A binder for this site has to satisfy two kinds of chemistry at once. The surface is mostly helical, with nonpolar side chains lying alongside lysine, arginine and glutamine. Covering the nonpolar groups is generally favorable, but polar groups that lose their water need new partners. The target is an N6 adenine-specific DNA methyltransferase N-terminal domain-containing protein from Pseudomonadota, possibly just one domain of it, and the binder is a 117-residue nanobody. All structures and binding effects described here are computed predictions rather than measurements.

Target sequence: MNQQSLSAFIWSVADLLRGDYKQSDYGKVILPFTVLRRLDCVLEPTKAAVLSELAEKETQGLNPEPFLLRKSKQSFYNQSPLDLPKLLGDPDNISHNLFTYVQGFSPAVRDVFERFEFQAQVERLAKAVLISTQK

Starting nanobody: QVQLQESGGGLVQAGGSLRLSCKASGITFSSSIFTWYRQAPGKERELVALILEDGGTFTVDSVKGRFTISRDNVQNTVYLEMNNLKPEDTAVYYCNAFDLRTLRDYWGQGTQVTVSS

The two are predicted to dock like this:
Amino acid sequence: MNQQSLSAFIWSVADLLRGDYKQSDYGKVILPFTVLRRLDCVLEPTKAAVLSELAEKETQGLNPEPFLLRKSKQSFYNQSPLDLPKLLGDPDNISHNLFTYVQGFSPAVRDVFERFEFQAQVERLAKAVLISTQK
Amino acid sequence: QVQLQESGGGLVQAGGSLRLSCKASGITFSSSIFTWYRQAPGKERELVALILEDGGTFTVDSVKGRFTISRDNVQNTVYLEMNNLKPEDTAVYYCNAFDLRTLRDYWGQGTQVTVSS
Repeated sequence: MNQQSLSAFIWSVADLLRGDYKQSDYGKVILPFTVLRRLDCVLEPTKAAVLSELAEKETQGLNPEPFLLRKSKQSFYNQSPLDLPKLLGDPDNISHNLFTYVQGFSPAVRDVFERFEFQAQVERLAKAVLISTQK
Repeated sequence: QVQLQESGGGLVQAGGSLRLSCKASGITFSSSIFTWYRQAPGKERELVALILEDGGTFTVDSVKGRFTISRDNVQNTVYLEMNNLKPEDTAVYYCNAFDLRTLRDYWGQGTQVTVSS
């Protein structure tokens, strides 16, 4: 993926959240979203197989995690049916959908986004959009 | 033993150029996202540029067209080429690595860049 694609993604997210961040806050947002995008891209080739495996193992009453790890072919997985294209396609629900999407990751990845304080950054951006539209 | 070692900082006149280096050891370089940050006195640390493990890059608007991030996967080194430097670029520049295989991040100690008018 090239520089324009990465930049376009980052600015698309900022535009959806009204891009009212000052430059000193960019690191609090840009890196977490970049990591999120890269993890989504890494998981994409196996995501459909992971979701099918989840449905099968839950029907069987089994703990799906070891099976999802094998199907993802990574040290992590995401069990949410969302992906980044779907997130960007539903801008009115972006804050909620980002939370749900991040909660679909396996525990180690969720810990990464907690260390980023990602939910707090998303909520701050969403509040800025709300304030702006209420003028 | 993960280490990120920045180098290439120094004193330069406005309009000049510097190239910063970040040599990485003890990480999976080919699966890491690298980011340059800077922190000026009395200011918050801010992201400057980022390079993905596959070479895709992002540069903030204030330095776009002047700064270029690149990586050398053979030398395990990331570069920040800084051209047309301005006094407002004066800061300590930090290298950060996020390793996508281990899901851990690492920081260098920083290198000082000072741009005189």

Residues are numbered sequentially along each chain, not by an antibody scheme. The starting nanobody meets the target with two of its binding loops, CDR2 and CDR3, and part of its framework. Each design adds mutations to the parent, the best nanobody so far.

## Design 1: positions 53 and 56

Two CDR2 mutations, Glu53 to His and Gly56 to Pro, are together predicted to diminish binding greatly. In the parent, Glu53 lies against the target's Arg38 and forms a salt bridge with it, while Gly56 grazes target Gln3. The variant cannot be placed reliably on the target. Histidine gives up the negative charge and proline restricts a flexible backbone, so either could be responsible. Neither is kept.

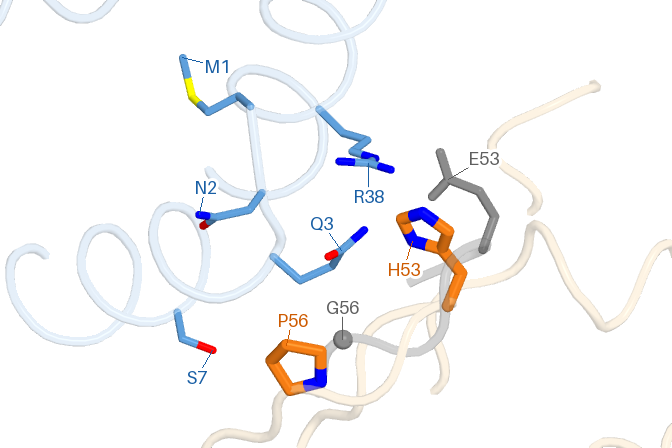
Glu53 to His and Gly56 to Pro near target Gln3, Ser7 and Arg38, with old side chains in gray, new ones in orange and target residues in blue. Dashes in these pictures mark polar contacts in a single prediction; a bond that most other predictions lack is treated as absent in the text.

## Design 2: position 56

Gly56 to Met leaves predicted affinity about the same. Where glycine only brushed the target's Gln3, methionine reaches target Met1, Asn2, Gln3 and Leu6. Elsewhere, the nanobody's Glu44 no longer sits close to the like-charged target Asp25. These changes look helpful, but contacts with a chain end may be worth little if that end is mobile. The parent stays.

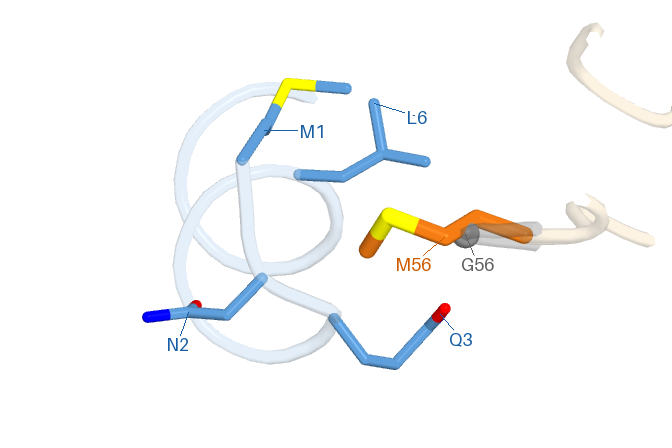
Gly56 to Met beside target Met1, Asn2, Gln3 and Leu6.

## Design 3: position 98

With Phe98 to Tyr in CDR3, predicted affinity falls. Phenylalanine rests on a nonpolar patch formed by the target's Val35, Val112 and Phe116. Tyrosine loses the Val112 contact, and the nanobody's Leu103 also comes away from target Val109. The added hydroxyl probably suits this oily patch poorly and shifts the loop. Phe98 is retained.

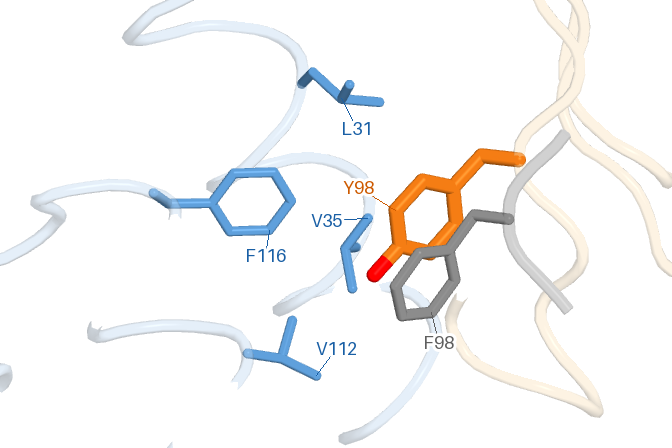
Phe98 to Tyr among target Leu31, Val35, Val112 and Phe116.

## Design 4: positions 58 and 101

Combining Phe58 to Tyr in CDR2 with Arg101 to Thr in CDR3 gives a design roughly level with the parent by the score. Tyr58 keeps the ring's contacts with target Ile10, Trp11 and Ile30 and adds Ala14. Arg101 had a backbone hydrogen bond to target Ser75, which threonine merely skims. The mutations may both be neutral or may cancel, and neither is carried forward.

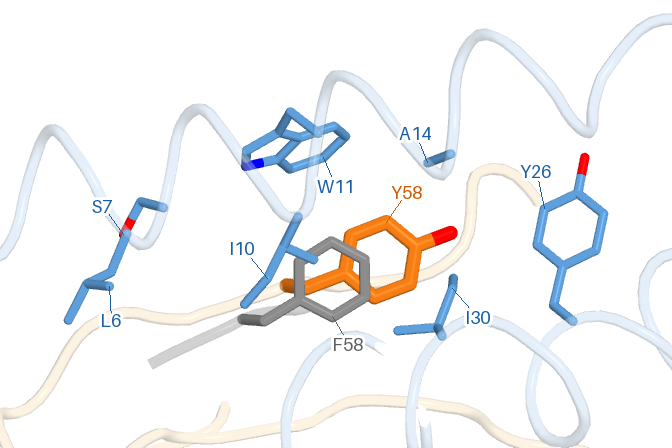
Phe58 to Tyr with target residues including Ile10, Trp11, Ala14 and Ile30.

## Design 5: position 105

Asp105 to Gln, in CDR3, is predicted to boost binding. Aspartate has no consistent partner on the target, and glutamine makes only glancing contact with target Leu31 and Phe116. So little contact hardly explains the gain, although a neutral amide may be easier than a charged carboxylate to hold near nonpolar groups. This design becomes the parent.

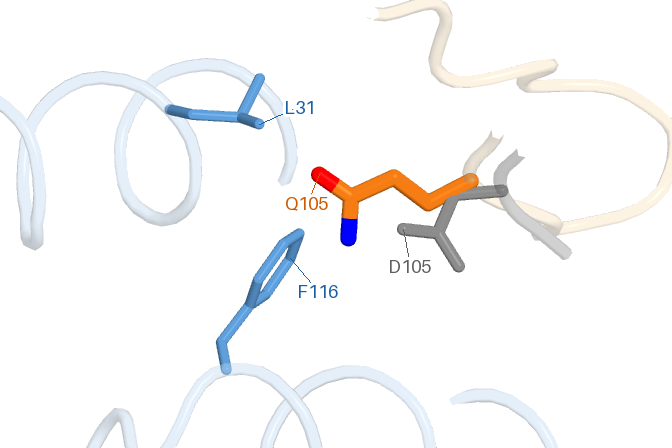
Asp105 to Gln near target Leu31 and Phe116.

## Design 6: position 53

Shortening Glu53 to Asp makes little difference to predicted affinity. Either acid lies against the target's Arg38 and forms the salt bridge, which suggests that side-chain length matters little while the charge is preserved. The nanobody's Ile33 gains contact with target Val35, and its Arg101 gains a backbone hydrogen bond to target Ser75, without evident benefit. The parent keeps Glu53.

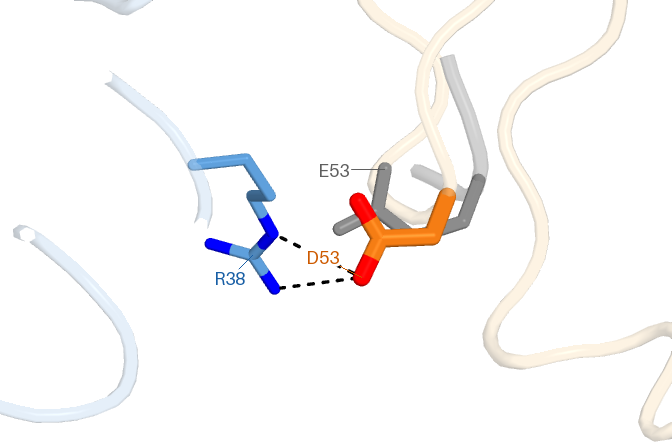
Glu53 to Asp beside target Arg38.

## Design 7: position 50

The CDR2 mutation Leu50 to Phe is far inferior by the score. Leucine sits against the target's Thr34. Phenylalanine keeps that contact and extends to target Ile10 and Ile30, but the nanobody's framework Leu47 loses its own contact with Ile30. The larger, stiffer ring probably crowds an area that is already filled, so touching more residues need not mean fitting better. Leu50 stays.

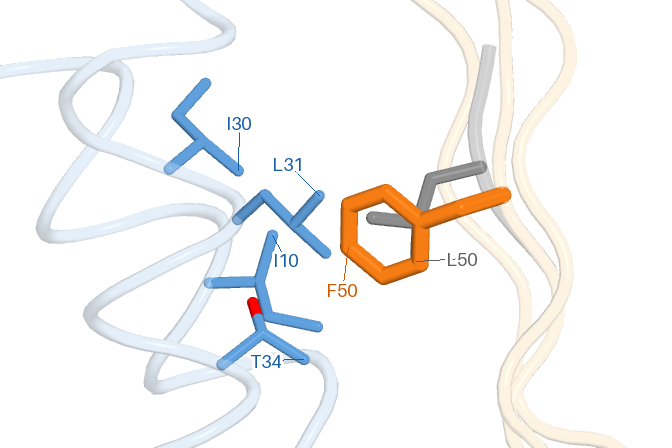
Leu50 to Phe with target Ile10, Ile30, Leu31 and Thr34.

## Design 8: position 98

Predicted affinity falls sharply with Phe98 to Lys. No dependable model of the complex emerges, so the lysine's contacts are unknown. The parent's ring covers target Val35, Val112 and Phe116, none of which can pair with a charge. Burying lysine there would likely strip its water and offer nothing in return. The mutation is dropped.

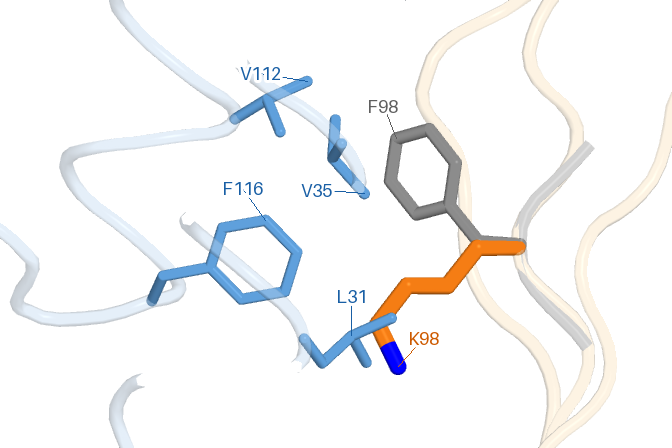
Phe98 to Lys, overlaid on the parent's pose, with target Leu31, Val35, Val112 and Phe116.

## Design 9: positions 58 and 103

Phe58 to Tyr, paired with Leu103 to Arg in CDR3, is predicted to diminish binding greatly. Tyr58 holds on to target Trp11 and Ile30 and hydrogen-bonds to Tyr26, but loses Ile10 and Ala14. Arg103 trades leucine's nonpolar contacts with target Ala108 and Val109 for a hydrogen bond to Ser75. The new polar bonds apparently fail to repay the lost packing, though this design cannot divide the blame between the mutations. The parent is unchanged.

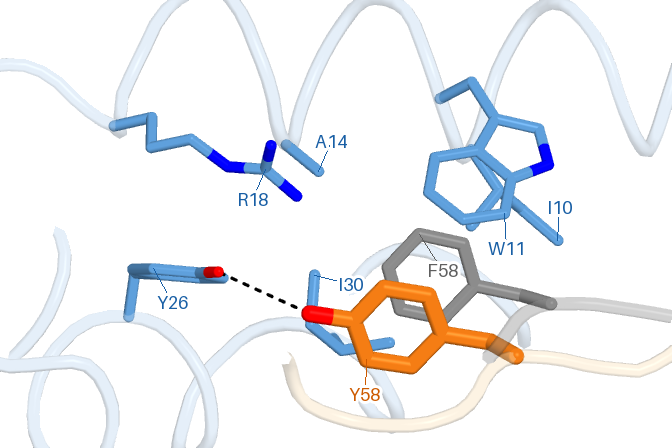
Phe58 to Tyr among target Ile10, Trp11, Ala14, Arg18, Tyr26 and Ile30.

## Design 10: positions 58 and 103

With Phe58 to Leu and Leu103 to Ile, predicted affinity rises. The smaller Leu58 still meets target Ile10 and Ile30 but gives up Trp11 and Ala14. Ile103 stays on target Val109 and touches Phe76 in place of Ala108. Both positions remain nonpolar, so the gain plausibly comes from shape, but this pair alone cannot show which mutation supplies it. Both enter the new parent.

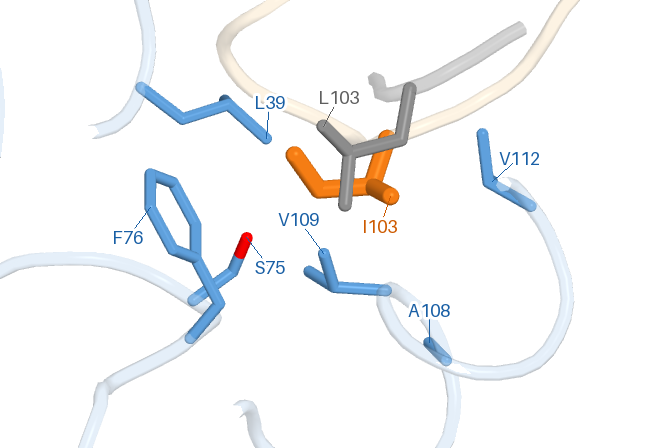
Leu103 to Ile with target residues including Phe76, Ala108 and Val109.

## Design 11: position 103

Reverting Ile103 to Leu gives a design that is inferior by the score. Both isomers contact the target's Phe76 and Val109, and the variant even gains a salt bridge from nanobody Asp54 to target Arg38, so the contacts do not explain the loss. The reversion does isolate position 103, supporting a role for isoleucine in the previous gain. Its branch close to the backbone may fit the surface or steady the loop better. Ile103 stays.

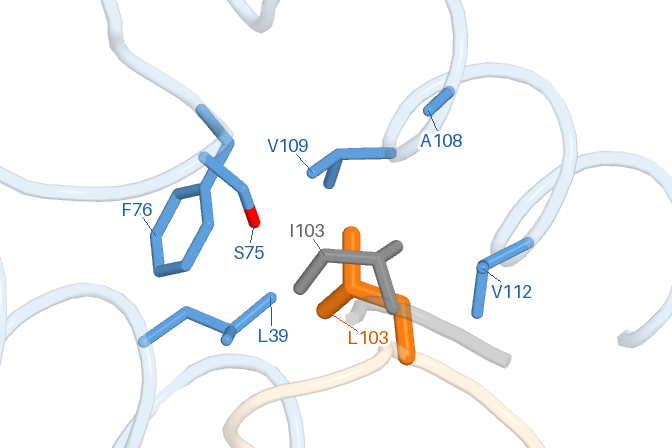
Ile103 to Leu near target Leu39, Ser75, Phe76, Ala108, Val109 and Val112.

## Design 12: position 54

Asp54 to Val, in CDR2, is superior by the score. Aspartate makes only marginal contact with the target's Arg38 in the parent, whereas valine settles against it. An acid might seem the natural partner, but the nanobody's Glu53 already supplies one. Arginine also has a hydrocarbon stem, and covering it may be worth more than a second, loosely engaged charge. Val54 joins the parent.

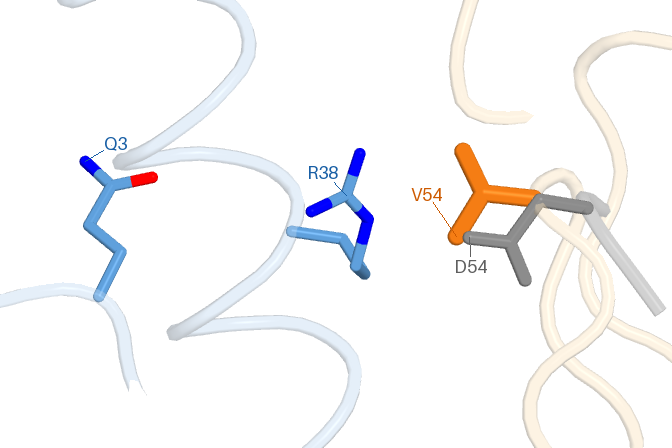
Asp54 to Val beside target Gln3 and Arg38.

## Design 13: position 33

Changing Ile33 to Tyr in CDR1 makes predicted affinity fall steeply. Isoleucine is tucked against the target's Val35 and Arg38. The variant has no trustworthy bound arrangement to inspect, but a reasonable inference is that a long aromatic side chain with a polar tip cannot fit the same space. The parent keeps Ile33.

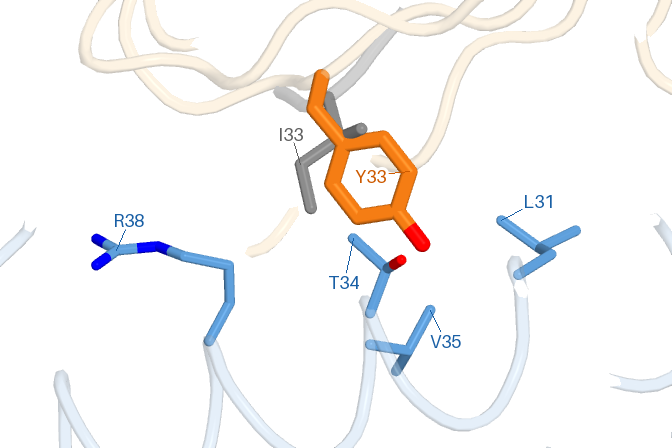
Ile33 to Tyr with target Leu31, Thr34, Val35 and Arg38.

## Design 14: position 58

Returning Leu58 to Phe is predicted to leave binding essentially unchanged. In this parent, leucine contacts the target's Ile30. Phenylalanine also reaches target Ile10 and Ala14, and the nanobody's Lys64 comes to rest on target Trp11. The position seems to accept either hydrophobic residue, which again points to Ile103 as the useful mutation in design 10. Leu58 remains.

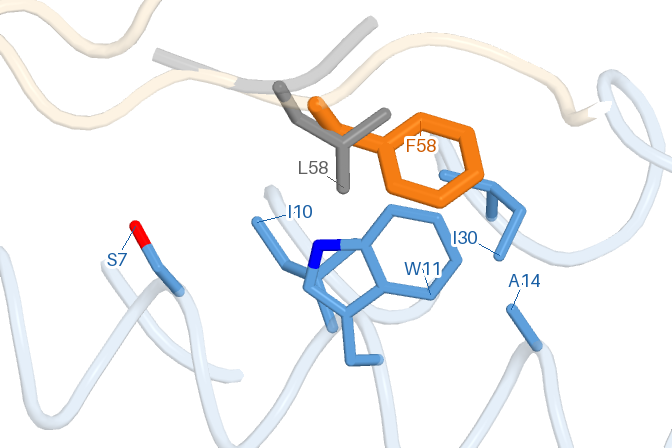
Leu58 to Phe among target Ser7, Ile10, Trp11, Ala14 and Ile30.

## Design 15: position 98

Phe98 to Leu is predicted to diminish binding. Leucine still touches the target's Val35 but no longer reaches Val112 or Phe116. The losses spread: nanobody Ile33 leaves target Val35, and nanobody Leu100 leaves target Arg38 and Leu39. Taken with the tyrosine and lysine results, this suggests that the patch needs both the breadth of a ring and a wholly nonpolar side chain. Phe98 is kept.

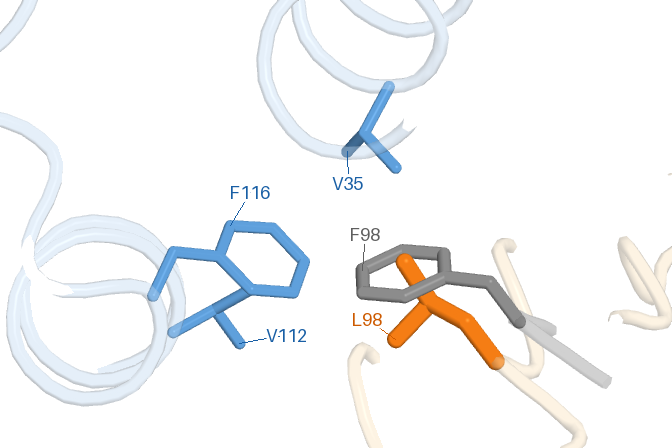
Phe98 to Leu with target Val35, Val112 and Phe116.

## Design 16: positions 53 and 103

A design carrying Glu53 to Asp and Ile103 to Leu is inferior by the score. Asp53 preserves the packing and salt bridge with target Arg38, while Leu103 keeps target Phe76 and Val109 and adds Ala108. Nothing in these contacts accounts for the drop. On earlier parents, the first mutation alone is neutral and the second unfavorable, making leucine the likelier cause. Neither is adopted.

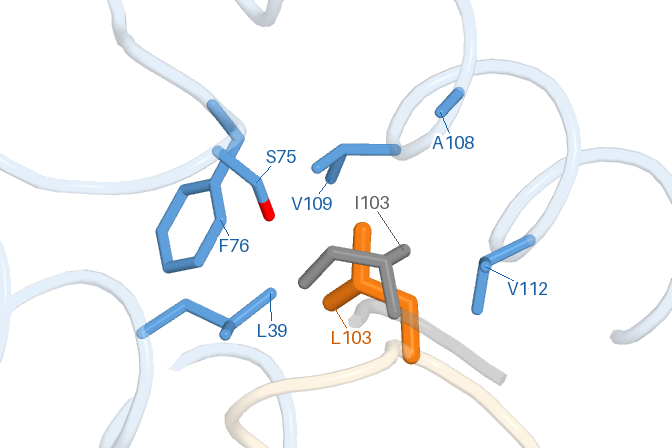
Ile103 to Leu with target residues including Phe76, Ala108 and Val109.

## Design 17: position 100

With Leu100 to Arg in CDR3, predicted affinity falls a long way. Leucine lies against the target's Arg38 and Leu39, while the variant's placement is too uncertain to assign contacts. Arginine would replace a nonpolar contact with a positive charge next to another positive charge, a likely source of repulsion. Leu100 stays.

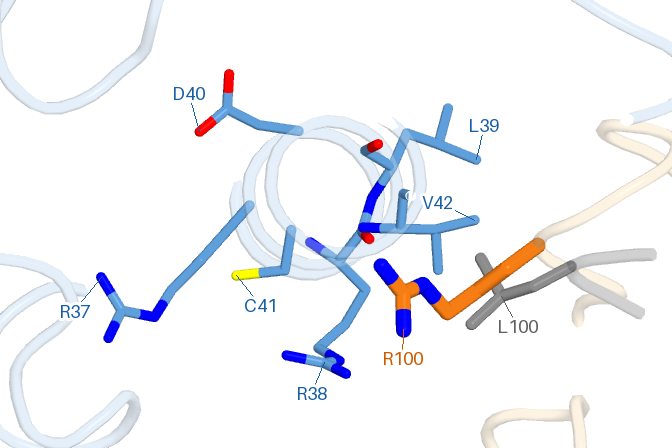
Leu100 to Arg, overlaid on the parent's pose, beside target residues Arg37 through Val42.

## What this target wants

The best design overall is design 12, which carries Asp54 to Val, Phe58 to Leu, Leu103 to Ile and Asp105 to Gln. It is far superior to the starting nanobody by the score, and its interface is modelled with confidence.

Final nanobody: QVQLQESGGGLVQAGGSLRLSCKASGITFSSSIFTWYRQAPGKERELVALILEVGGTLTVDSVKGRFTISRDNVQNTVYLEMNNLKPEDTAVYYCNAFDLRTIRQYWGQGTQVTVSS

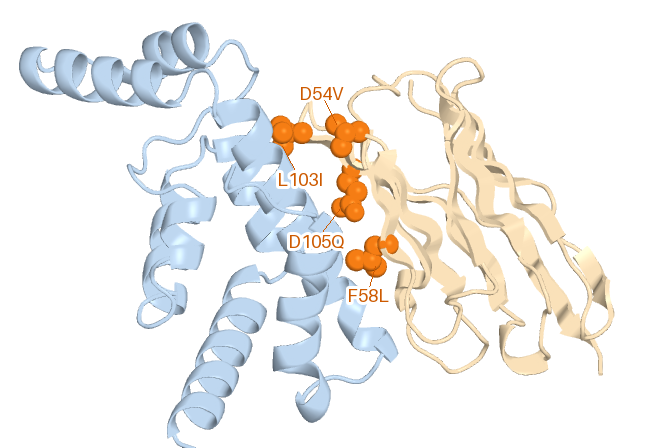
The final complex, with the target in pale blue, the nanobody in pale orange and side chains that differ from the start as orange spheres.

The predictions favor a closely fitted nonpolar core. In CDR3, that means phenylalanine at 98 across target Val35, Val112 and Phe116, and isoleucine rather than leucine at 103 against target Phe76 and Val109. Nearby, at 105, neutral glutamine is preferred to aspartate.

Around the target's Arg38, they favor an acid at nanobody position 53, either glutamate or aspartate, accompanied by the aliphatic Ile33, Leu52, Val54 and Leu100. The nanobody's Leu50 covers target Thr34, while its Leu47 and either leucine or phenylalanine at 58 cover target Ile30. The framework adds a salt bridge from Glu44 to target Lys28 and a hydrogen bond from Ser62 to target Gln23, though no mutation tests either.

The predictions argue against positive charge at 98 or 100, a hydroxyl or a smaller side chain at 98, and bulky rings at 33 or 50. Extra contacts at 56 or 58 bring no clear predicted gain. On this surface, the modelled fit and polarity of a side chain matter more than how many residues it touches.